The target is holo-[acyl-carrier-protein] synthase from candidate division TM6 bacterium RIFCSPHIGHO2_12_FULL_32_22.

Target sequence: MQIKIGCDLVNIERFKKSLENGGNLFLEKIFSPEELKNRNKIESLAGLFAAKEATFKALDITTDNWLNIRILKQKSGKPYLILDSIDLNFEYSCDISISHDGIYALAFVTFLIRE

Starting nanobody binder, numbered sequentially along its chain: QVQLVESGGGLVQAGGSLRLSCAASGNISNILAMGWYRQTPGSQRELVATIPDMDNNEAGNTNYVDSVKGRFTISGDNAKNTVYLQMSSLKPEDTAVYYCNLLYTRPGYSGTYYYWGQGTQVTVSS

Backbone model:
Amino acid sequence: MQIKIGCDLVNIERFKKSLENGGNLFLEKIFSPEELKNRNKIESLAGLFAAKEATFKALDITTDNWLNIRILKQKSGKPYLILDSIDLNFEYSCDISISHDGIYALAFVTFLIRE
Amino acid sequence: QVQLVESGGGLVQAGGSLRLSCAASGNISNILAMGWYRQTPGSQRELVATIPDMDNNEAGNTNYVDSVKGRFTISGDNAKNTVYLQMSSLKPEDTAVYYCNLLYTRPGYSGTYYYWGQGTQVTVSS
Repeated sequence: MQIKIGCDLVNIERFKKSLENGGNLFLEKIFSPEELKNRNKIESLAGLFAAKEATFKALDITTDNWLNIRILKQKSGKPYLILDSIDLNFEYSCDISISHDGIYALAFVTFLIRE
Repeated sequence: QVQLVESGGGLVQAGGSLRLSCAASGNISNILAMGWYRQTPGSQRELVATIPDMDNNEAGNTNYVDSVKGRFTISGDNAKNTVYLQMSSLKPEDTAVYYCNLLYTRPGYSGTYYYWGQGTQVTVSS
């Protein structure tokens, strides 16, 4: 049994400037339409970006997997992670937490992997 | 404590159709996503289709690999904790073992859990 963890801290102002500079091409590269639904605030998008970065770190996978990682919301509003097209032949559990305060957004991702 | 039961595989002529089903049972609070992957010998499992948040049932949430778009349709039945894959216009290159996949929550636990079925063989003859 193996534990993997990742975290990422995003400066919201810097993220906003990246979004303004990259426009829809930036959004479409990073986020799926489902992830953008009901997420229109910059701090929420920065948190989602942080969560994907945290996942890359936890799984030690390359950043060209942006759209292969989808972070959706349960009915409770709690986020959860779907790993599209990433072959994980093992069973796992995953938990994720996203927060923002002031000028920063933060995400933590944990995996518990069986064999 | 969790089981996935796949059915509906078999031998079919090219151009034919099959419908796979996968029923989940056991210690489950919520099903967050179900899907189908396929694997040929010597290759990694390939995503075929996923349907996240079966209670939401929005078409925009489904995801398909390009090679099956327009031919395969994933759907869910929340009342039966079951996902289906309707496969039409089958080609020999669709021959593979098809695995059901489950993302779910448990009573009394925080995270999400990721689980695989045993697989069902689909063989498409030319």

All structures here are modeled, and the effects on binding are estimates that no experiment has tested.

## Position 58

What does glutamine in place of Glu58 do in the binder's CDR2 loop? The edit is predicted to be tolerated, with little change from the starting design. Glutamate forms a salt bridge with the target's Lys37, whereas neutral glutamine finds no lasting partner, suggesting that the bridge contributes little. The starting design stays.

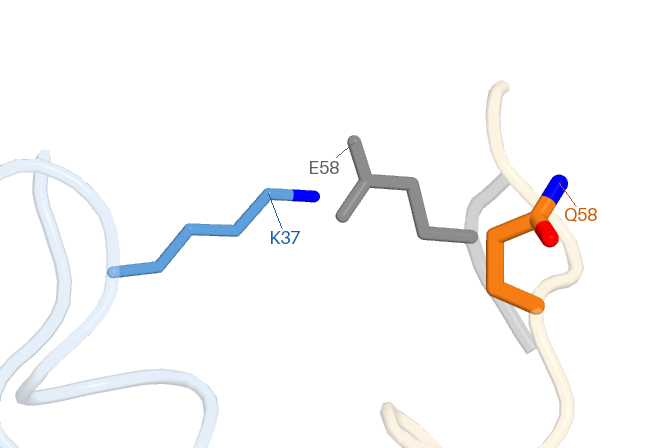
Glutamine replaces Glu58 near target Lys37, with the old side chain gray, the new one orange and target residues blue. The close-ups each come from a single predicted structure, whose polar contacts are dashed; the text goes by what most predictions agree on, which may be fewer bonds.

## Positions 53 and 113

How does the binder fare with tyrosine in place of Asp53 in CDR2 and histidine in place of Tyr113 in CDR3? Binding is expected to stay about the same. Asp53 only grazes target Tyr80, and its replacement makes no consistent contact. Histidine trades tyrosine's packing against target Ser93 for a hydrogen bond to it. Neither edit is kept.

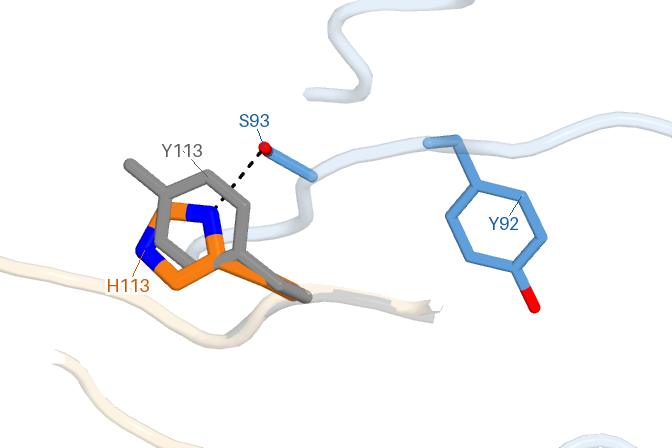
Histidine replaces Tyr113 beside target Tyr92 and Ser93.

## Positions 58 and 105

What if glutamine in place of Glu58 comes with tyrosine in place of Thr105 in CDR3? This candidate is predicted to be severely damaging and is dropped. It has no reliable modeled placement, so its contacts are unknown. Since Gln58 alone is tolerated, suspicion falls on the tyrosine, which may be too bulky where threonine just brushes target Gln74.

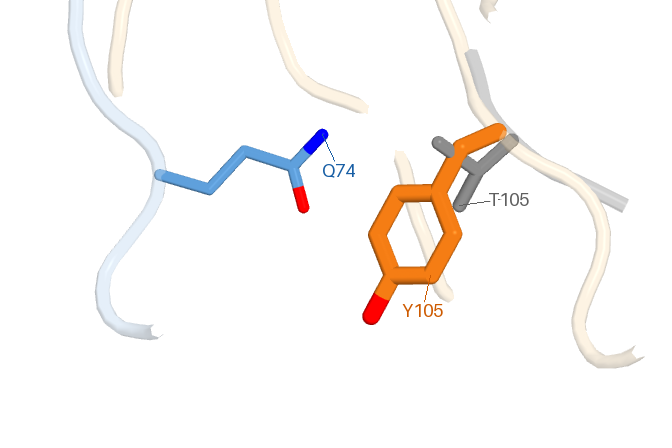
Tyrosine replaces Thr105 near target Gln74.

## Positions 52 and 115

What comes of tryptophan in place of Pro52 in CDR2, with isoleucine in place of Tyr115 in CDR3? The pair is expected to enhance affinity greatly, making this the best design so far. Proline rests against target Leu72 and Ile82; the broad tryptophan ring covers that hydrophobic patch and also reaches Glu34 and Arg70. Isoleucine packs against target Glu91, as tyrosine did.

Nearby, the binder's Trp116 gains a backbone hydrogen bond to Glu91, while its Asp55 loses a salt bridge with target Lys75. Wider coverage may help, but the credit cannot be divided between the edits.

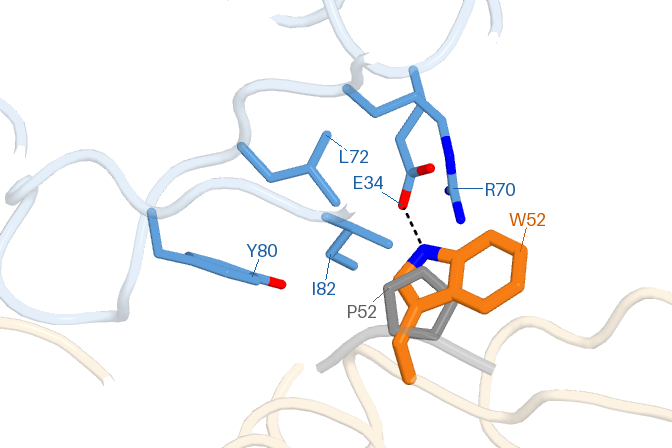
Tryptophan replaces Pro52 among target Glu34, Arg70, Leu72, Tyr80 and Ile82.

## Positions 32 and 113

What happens with phenylalanine in place of Leu32 in CDR1 and leucine in place of Tyr113? Together they are predicted to destabilize the complex sharply, and both are discarded. Each keeps its predecessor's target partners: Gln74 and Tyr80 for position 32, Ser93 for position 113. The binder's Tyr109 gains contact with Ser93, while its Leu103 leaves Tyr80. Phenylalanine might crowd that area, but the contacts hardly explain so large a drop.

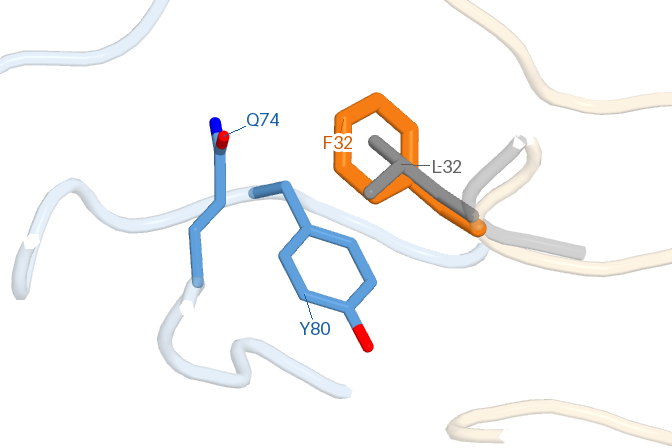
Phenylalanine replaces Leu32 beside target Gln74 and Tyr80.

## Positions 111 and 113

How does CDR3 respond to proline in place of Gly111 and isoleucine in place of Tyr113? This candidate is predicted to boost binding and becomes the best design so far. Glycine scarcely meets the target, whereas proline lies against its strand at Ser93, Cys94 and Asp95 and may also stiffen the binder's loop. Isoleucine touches target Tyr92 and Ser93 only lightly.

Elsewhere, binder Leu47 settles against target Ser85, and binder Asn63 and Tyr109 hydrogen-bond to target Asp84 and Ser93, respectively. Either edit could contribute.

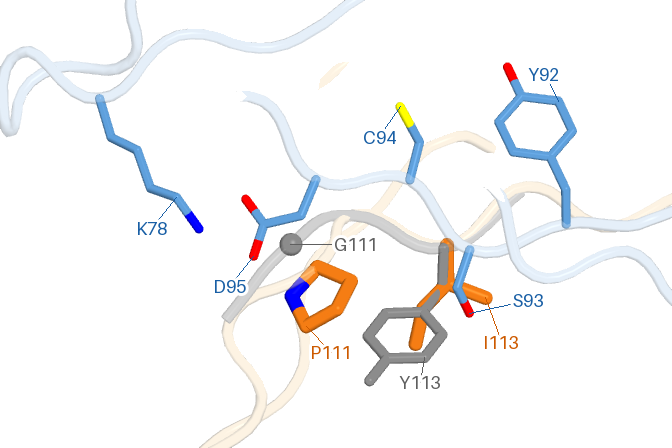
Proline replaces Gly111 and isoleucine replaces Tyr113 along target Lys78 and Tyr92 through Asp95.

## Positions 110 and 111

What about phenylalanine in place of Ser110 and leucine in place of Pro111? These CDR3 edits are expected to reduce affinity and are left behind. Serine hydrogen-bonds to target Lys78 and Asp95. Phenylalanine has no hydroxyl, and instead packs against target Ser76 and Lys78, its backbone bonding to Gln74. Leucine keeps proline's partners, but binder Tyr109 loses target Ser93. Lost polar bonds and a looser loop are both plausible causes.

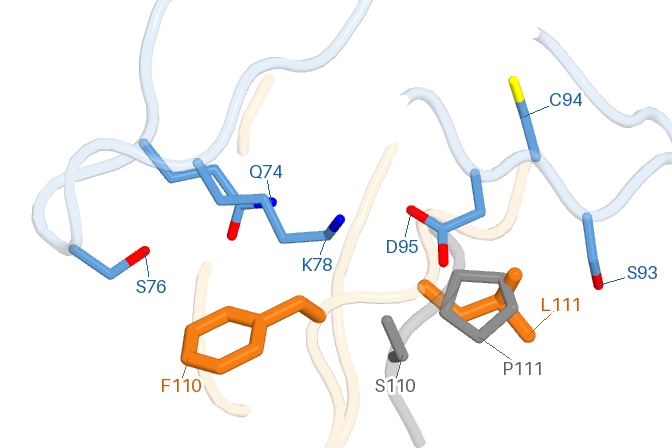
Phenylalanine replaces Ser110 and leucine replaces Pro111 near target Gln74, Lys78, Ser93 and Asp95.

## Position 113

What is the effect of alanine in place of Ile113? It is predicted to diminish binding, so isoleucine stays. Both merely skim target Tyr92 and Ser93, and the changes lie elsewhere. Binder Arg106 gains a hydrogen bond to Ser93, but binder Leu47, Trp52 and Asn63 lose target Ser85, Leu72 and Asp84, respectively. Isoleucine, which favors an extended backbone, may help indirectly by shaping CDR3.

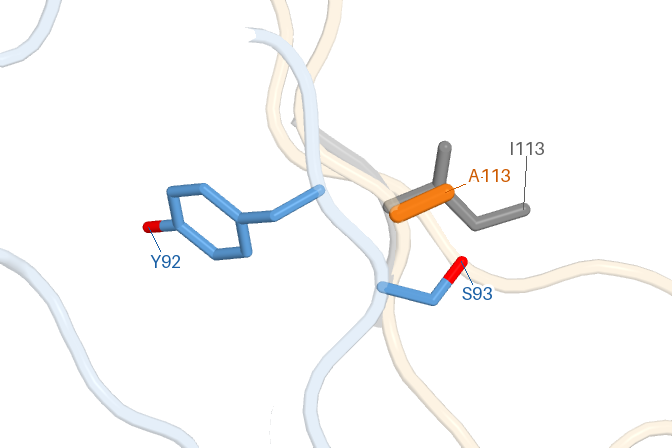
Alanine replaces Ile113 beside target Tyr92 and Ser93.

## Positions 55 and 105

Where do lysine in place of Asp55 and serine in place of Thr105 lead? Predicted affinity hardly moves, and neither is adopted. Aspartate lies against target Lys75, so lysine brings like charges together, perhaps cheaply because both flexible side chains can turn toward water. Serine, like threonine, makes only glancing contact with target Gln74.

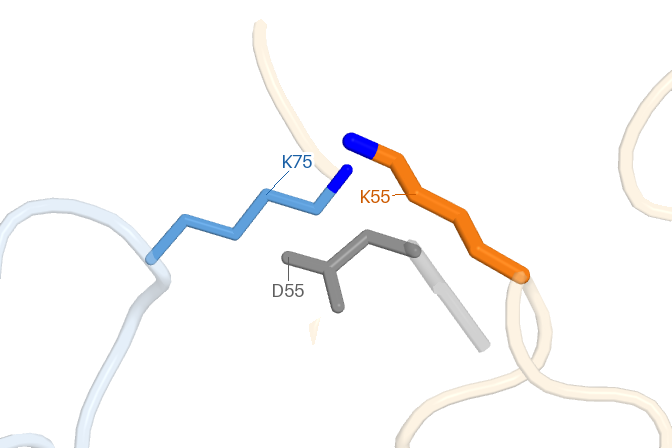
Lysine replaces Asp55 near target Lys75.

## Position 114

What does methionine in place of Tyr114 bring to CDR3? The edit is predicted to stabilize the complex, giving a new best design so far. Methionine preserves the packing and backbone hydrogen bond with target Tyr92 and additionally reaches Leu88. Binder Trp116 now also meets Leu88, though binder Leu47 leaves target Ser85. A flexible hydrophobic chain probably fits this nonpolar spot better than a rigid ring.

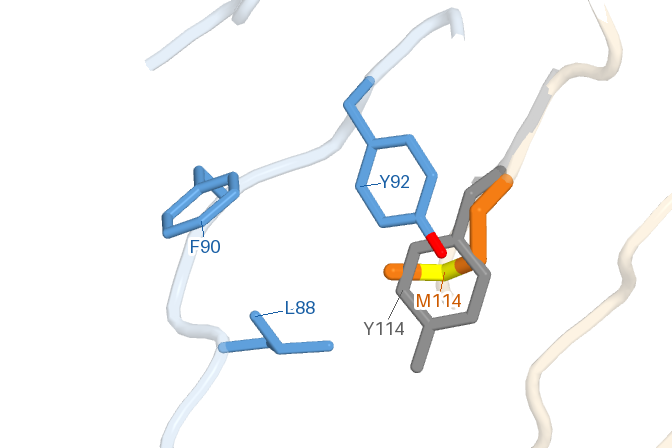
Methionine replaces Tyr114 near target Leu88, Phe90 and Tyr92.

## Positions 109 and 110

How do proline in place of Tyr109 and valine in place of Ser110 work out? The combination is predicted to be damaging and is set aside. Tyrosine packs against and hydrogen-bonds to target Ser93, while proline holds no contact. Valine gives up serine's bonds to target Lys78 and Asp95, barely reaching the lysine. Both edits remove hydroxyls from a polar surface, and either could be responsible.

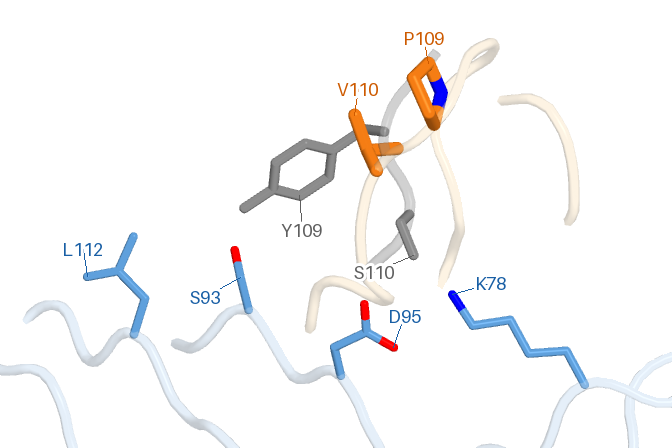
Proline replaces Tyr109 and valine replaces Ser110 near target Lys78, Ser93 and Asp95.

## Positions 32 and 110

What if phenylalanine in place of Leu32 accompanies glutamine in place of Ser110? Affinity is expected to be reduced, so neither is kept. Phenylalanine again shares leucine's target partners, Gln74 and Tyr80. Glutamine retains the hydrogen bond to target Asp95 but only packs against Lys78, and binder Pro111 slips off target Ser93 and Cys94. The longer side chain may displace the loop, although phenylalanine could share the blame.

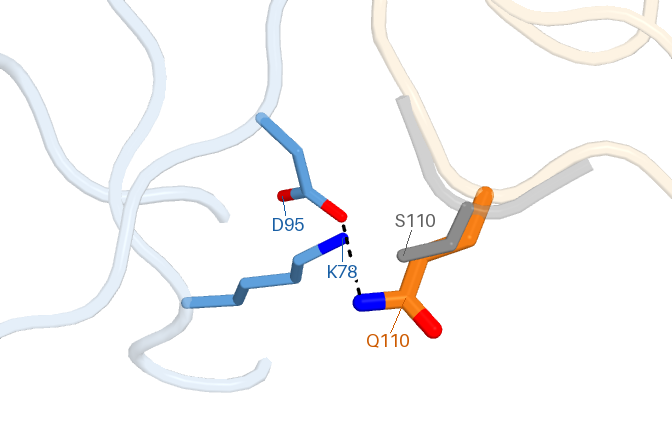
Glutamine replaces Ser110 beside target Lys78 and Asp95.

## Position 32

What does glutamate in place of Leu32 change? It is predicted to be tolerated, with no clear gain, and leucine remains. Glutamate still packs against target Gln74 and Tyr80 and adds a backbone hydrogen bond to Tyr80. Binder Asn63 gains contact with target Arg70, while binder Asp55 loses its salt bridge with target Lys75. Position 32 apparently need not be hydrophobic.

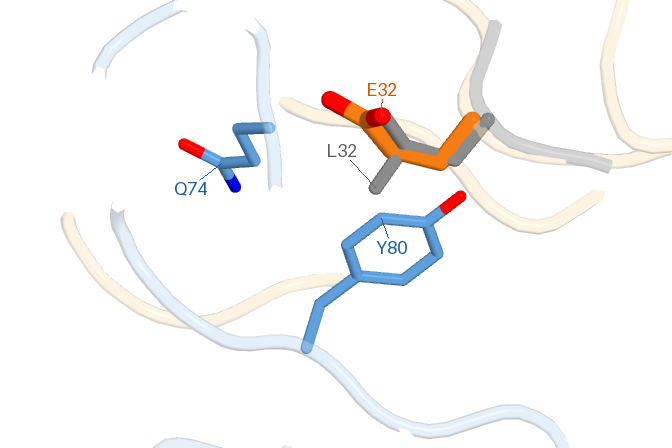
Glutamate replaces Leu32 beside target Gln74 and Tyr80.

## Positions 56 and 112

What follows from glutamate in place of Asn56 in CDR2 and isoleucine in place of Thr112 in CDR3? This candidate is predicted to diminish binding and is not retained. Neither residue at position 56 engages the target consistently. Threonine bonds to the backbone of target Cys94 through both its own backbone and its hydroxyl. Isoleucine keeps only the backbone link and packs against target Tyr80.

Binder Ala33 and Asn63 also lose target Ile82 and Asp84, respectively. The missing hydroxyl is a plausible cause, though the edit is not tested alone.

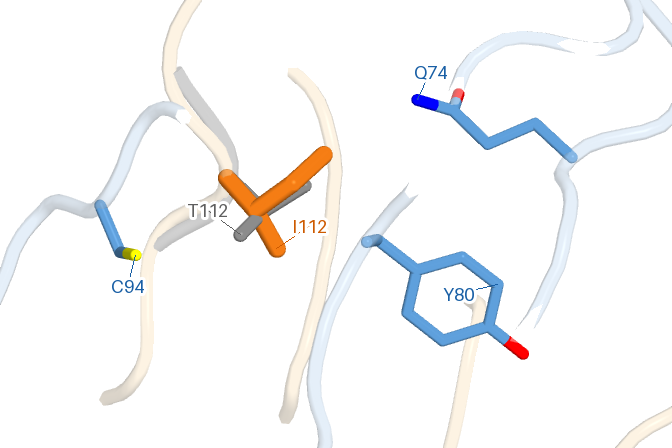
Isoleucine replaces Thr112 near target Gln74, Tyr80 and Cys94.

## Positions 52 and 112

What results from valine in place of Trp52 with histidine in place of Thr112? The pair is predicted to be tolerated, leaving the best design so far unchanged. Valine keeps only Ile82 of tryptophan's target partners, and binder Asn63 loses target Asp84. Histidine, however, preserves the bonds to target Cys94, adds one to the Leu81 backbone, and packs against Tyr80, Cys94 and Ile96. Its gains may offset valine's losses, or tryptophan may matter less than its contacts suggest.

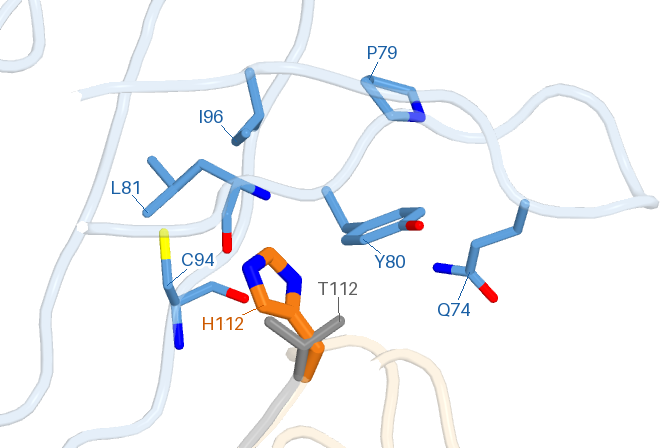
Histidine replaces Thr112 among target Tyr80, Leu81, Cys94 and Ile96.

## Glutamine at 112

How does glutamine in place of Thr112 compare? Little change in affinity is expected, and threonine stays. The backbone link to target Cys94 survives, while the side chain bonds to the Leu81 backbone instead and packs against Tyr80, Leu81 and Cys94. Binder Pro111 loses target Ser93. One hydrogen bond to the target's backbone seems able to substitute for another.

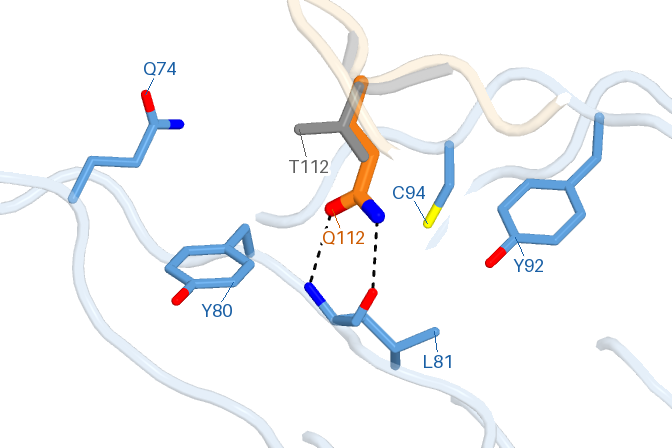
Glutamine replaces Thr112 among target Tyr80, Leu81 and Cys94.

## Positions 32 and 111

What happens with threonine in place of Leu32 and alanine in place of Pro111? They are predicted to destabilize the complex and are not carried forward. Threonine keeps target Tyr80 but loses Gln74, and alanine only grazes the stretch from Ser93 to Asp95 that proline covers. Binder Ala33, Asn63 and Tyr109 also lose contacts. Both smaller side chains may leave the fit looser.

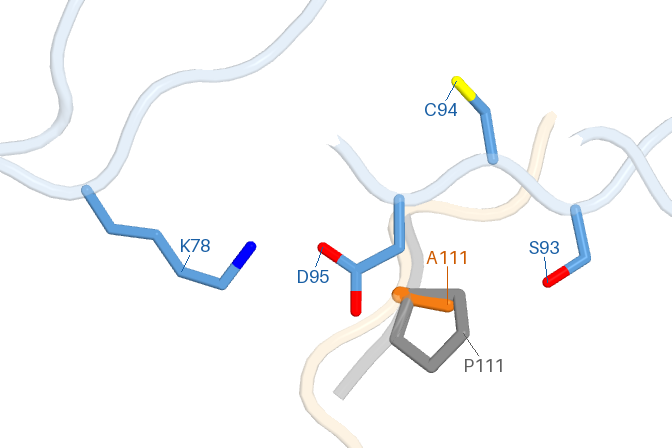
Alanine replaces Pro111 near target Lys78, Ser93, Cys94 and Asp95.

## Leucine at 112

And what of leucine in place of Thr112? This edit is predicted to be highly damaging and is discarded. No dependable bound arrangement emerges, so any explanation is tentative. Unlike threonine, histidine and glutamine, leucine has no polar group to offer the target's backbone around Leu81 and Cys94, a lack it shares with isoleucine.

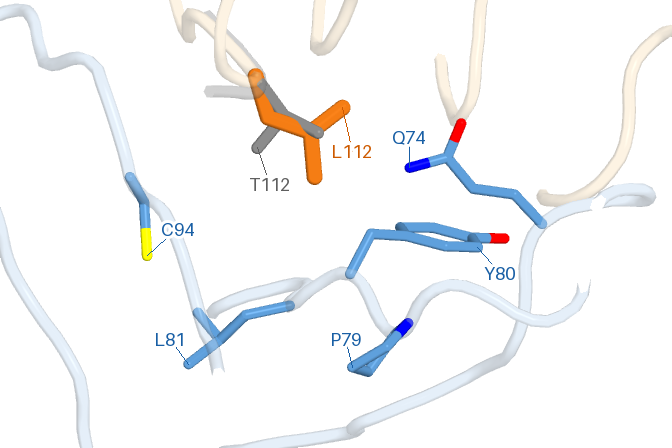
Leucine replaces Thr112, laid onto the earlier design's pose, near target Tyr80, Leu81 and Cys94.

## The best design overall

Which candidate comes out ahead? It is the one that introduces Met114, carrying Trp52, Pro111, Ile113 and Ile115 from earlier candidates. Its interface is modeled with confidence, and it is expected to enhance affinity greatly over the starting design.

Final sequence: QVQLVESGGGLVQAGGSLRLSCAASGNISNILAMGWYRQTPGSQRELVATIWDMDNNEAGNTNYVDSVKGRFTISGDNAKNTVYLQMSSLKPEDTAVYYCNLLYTRPGYSPTIMIWGQGTQVTVSS

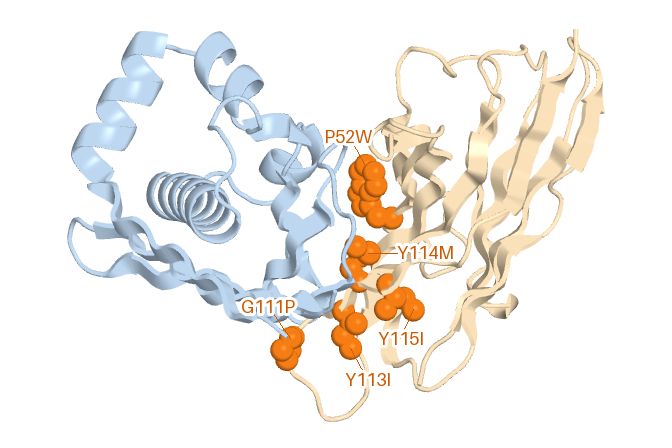
The whole final complex shows the target in pale blue, the binder in pale orange and the changed side chains as orange spheres.

## What the target wants

What do the predictions favor? Chiefly, they favor a CDR3 that lies along the target's strand from Glu91 to Asp95, secured by backbone hydrogen bonds from binder positions 112, 114 and 116. Position 112 suits a side chain that can also bond to the target's backbone, such as threonine or glutamine. Position 114 prefers flexible methionine to tyrosine, reaching target Leu88, and position 113 prefers isoleucine to alanine.

Paired edits give less certain support for binder Tyr109 against target Ser93, a small polar Ser110 at Lys78 and Asp95, Pro111 against the strand, and Ile115 against Glu91. Binder Trp52 covers target Leu72 and Ile82, though valine is tolerated alongside His112. Leucine or glutamate serves at binder position 32, against target Tyr80.

The salt bridges from binder positions 55 and 58 appear dispensable. The predictions argue against leucine or isoleucine at 112 and, more tentatively, against aromatic rings at 32 and 105 or replacing Ser110 or Pro111.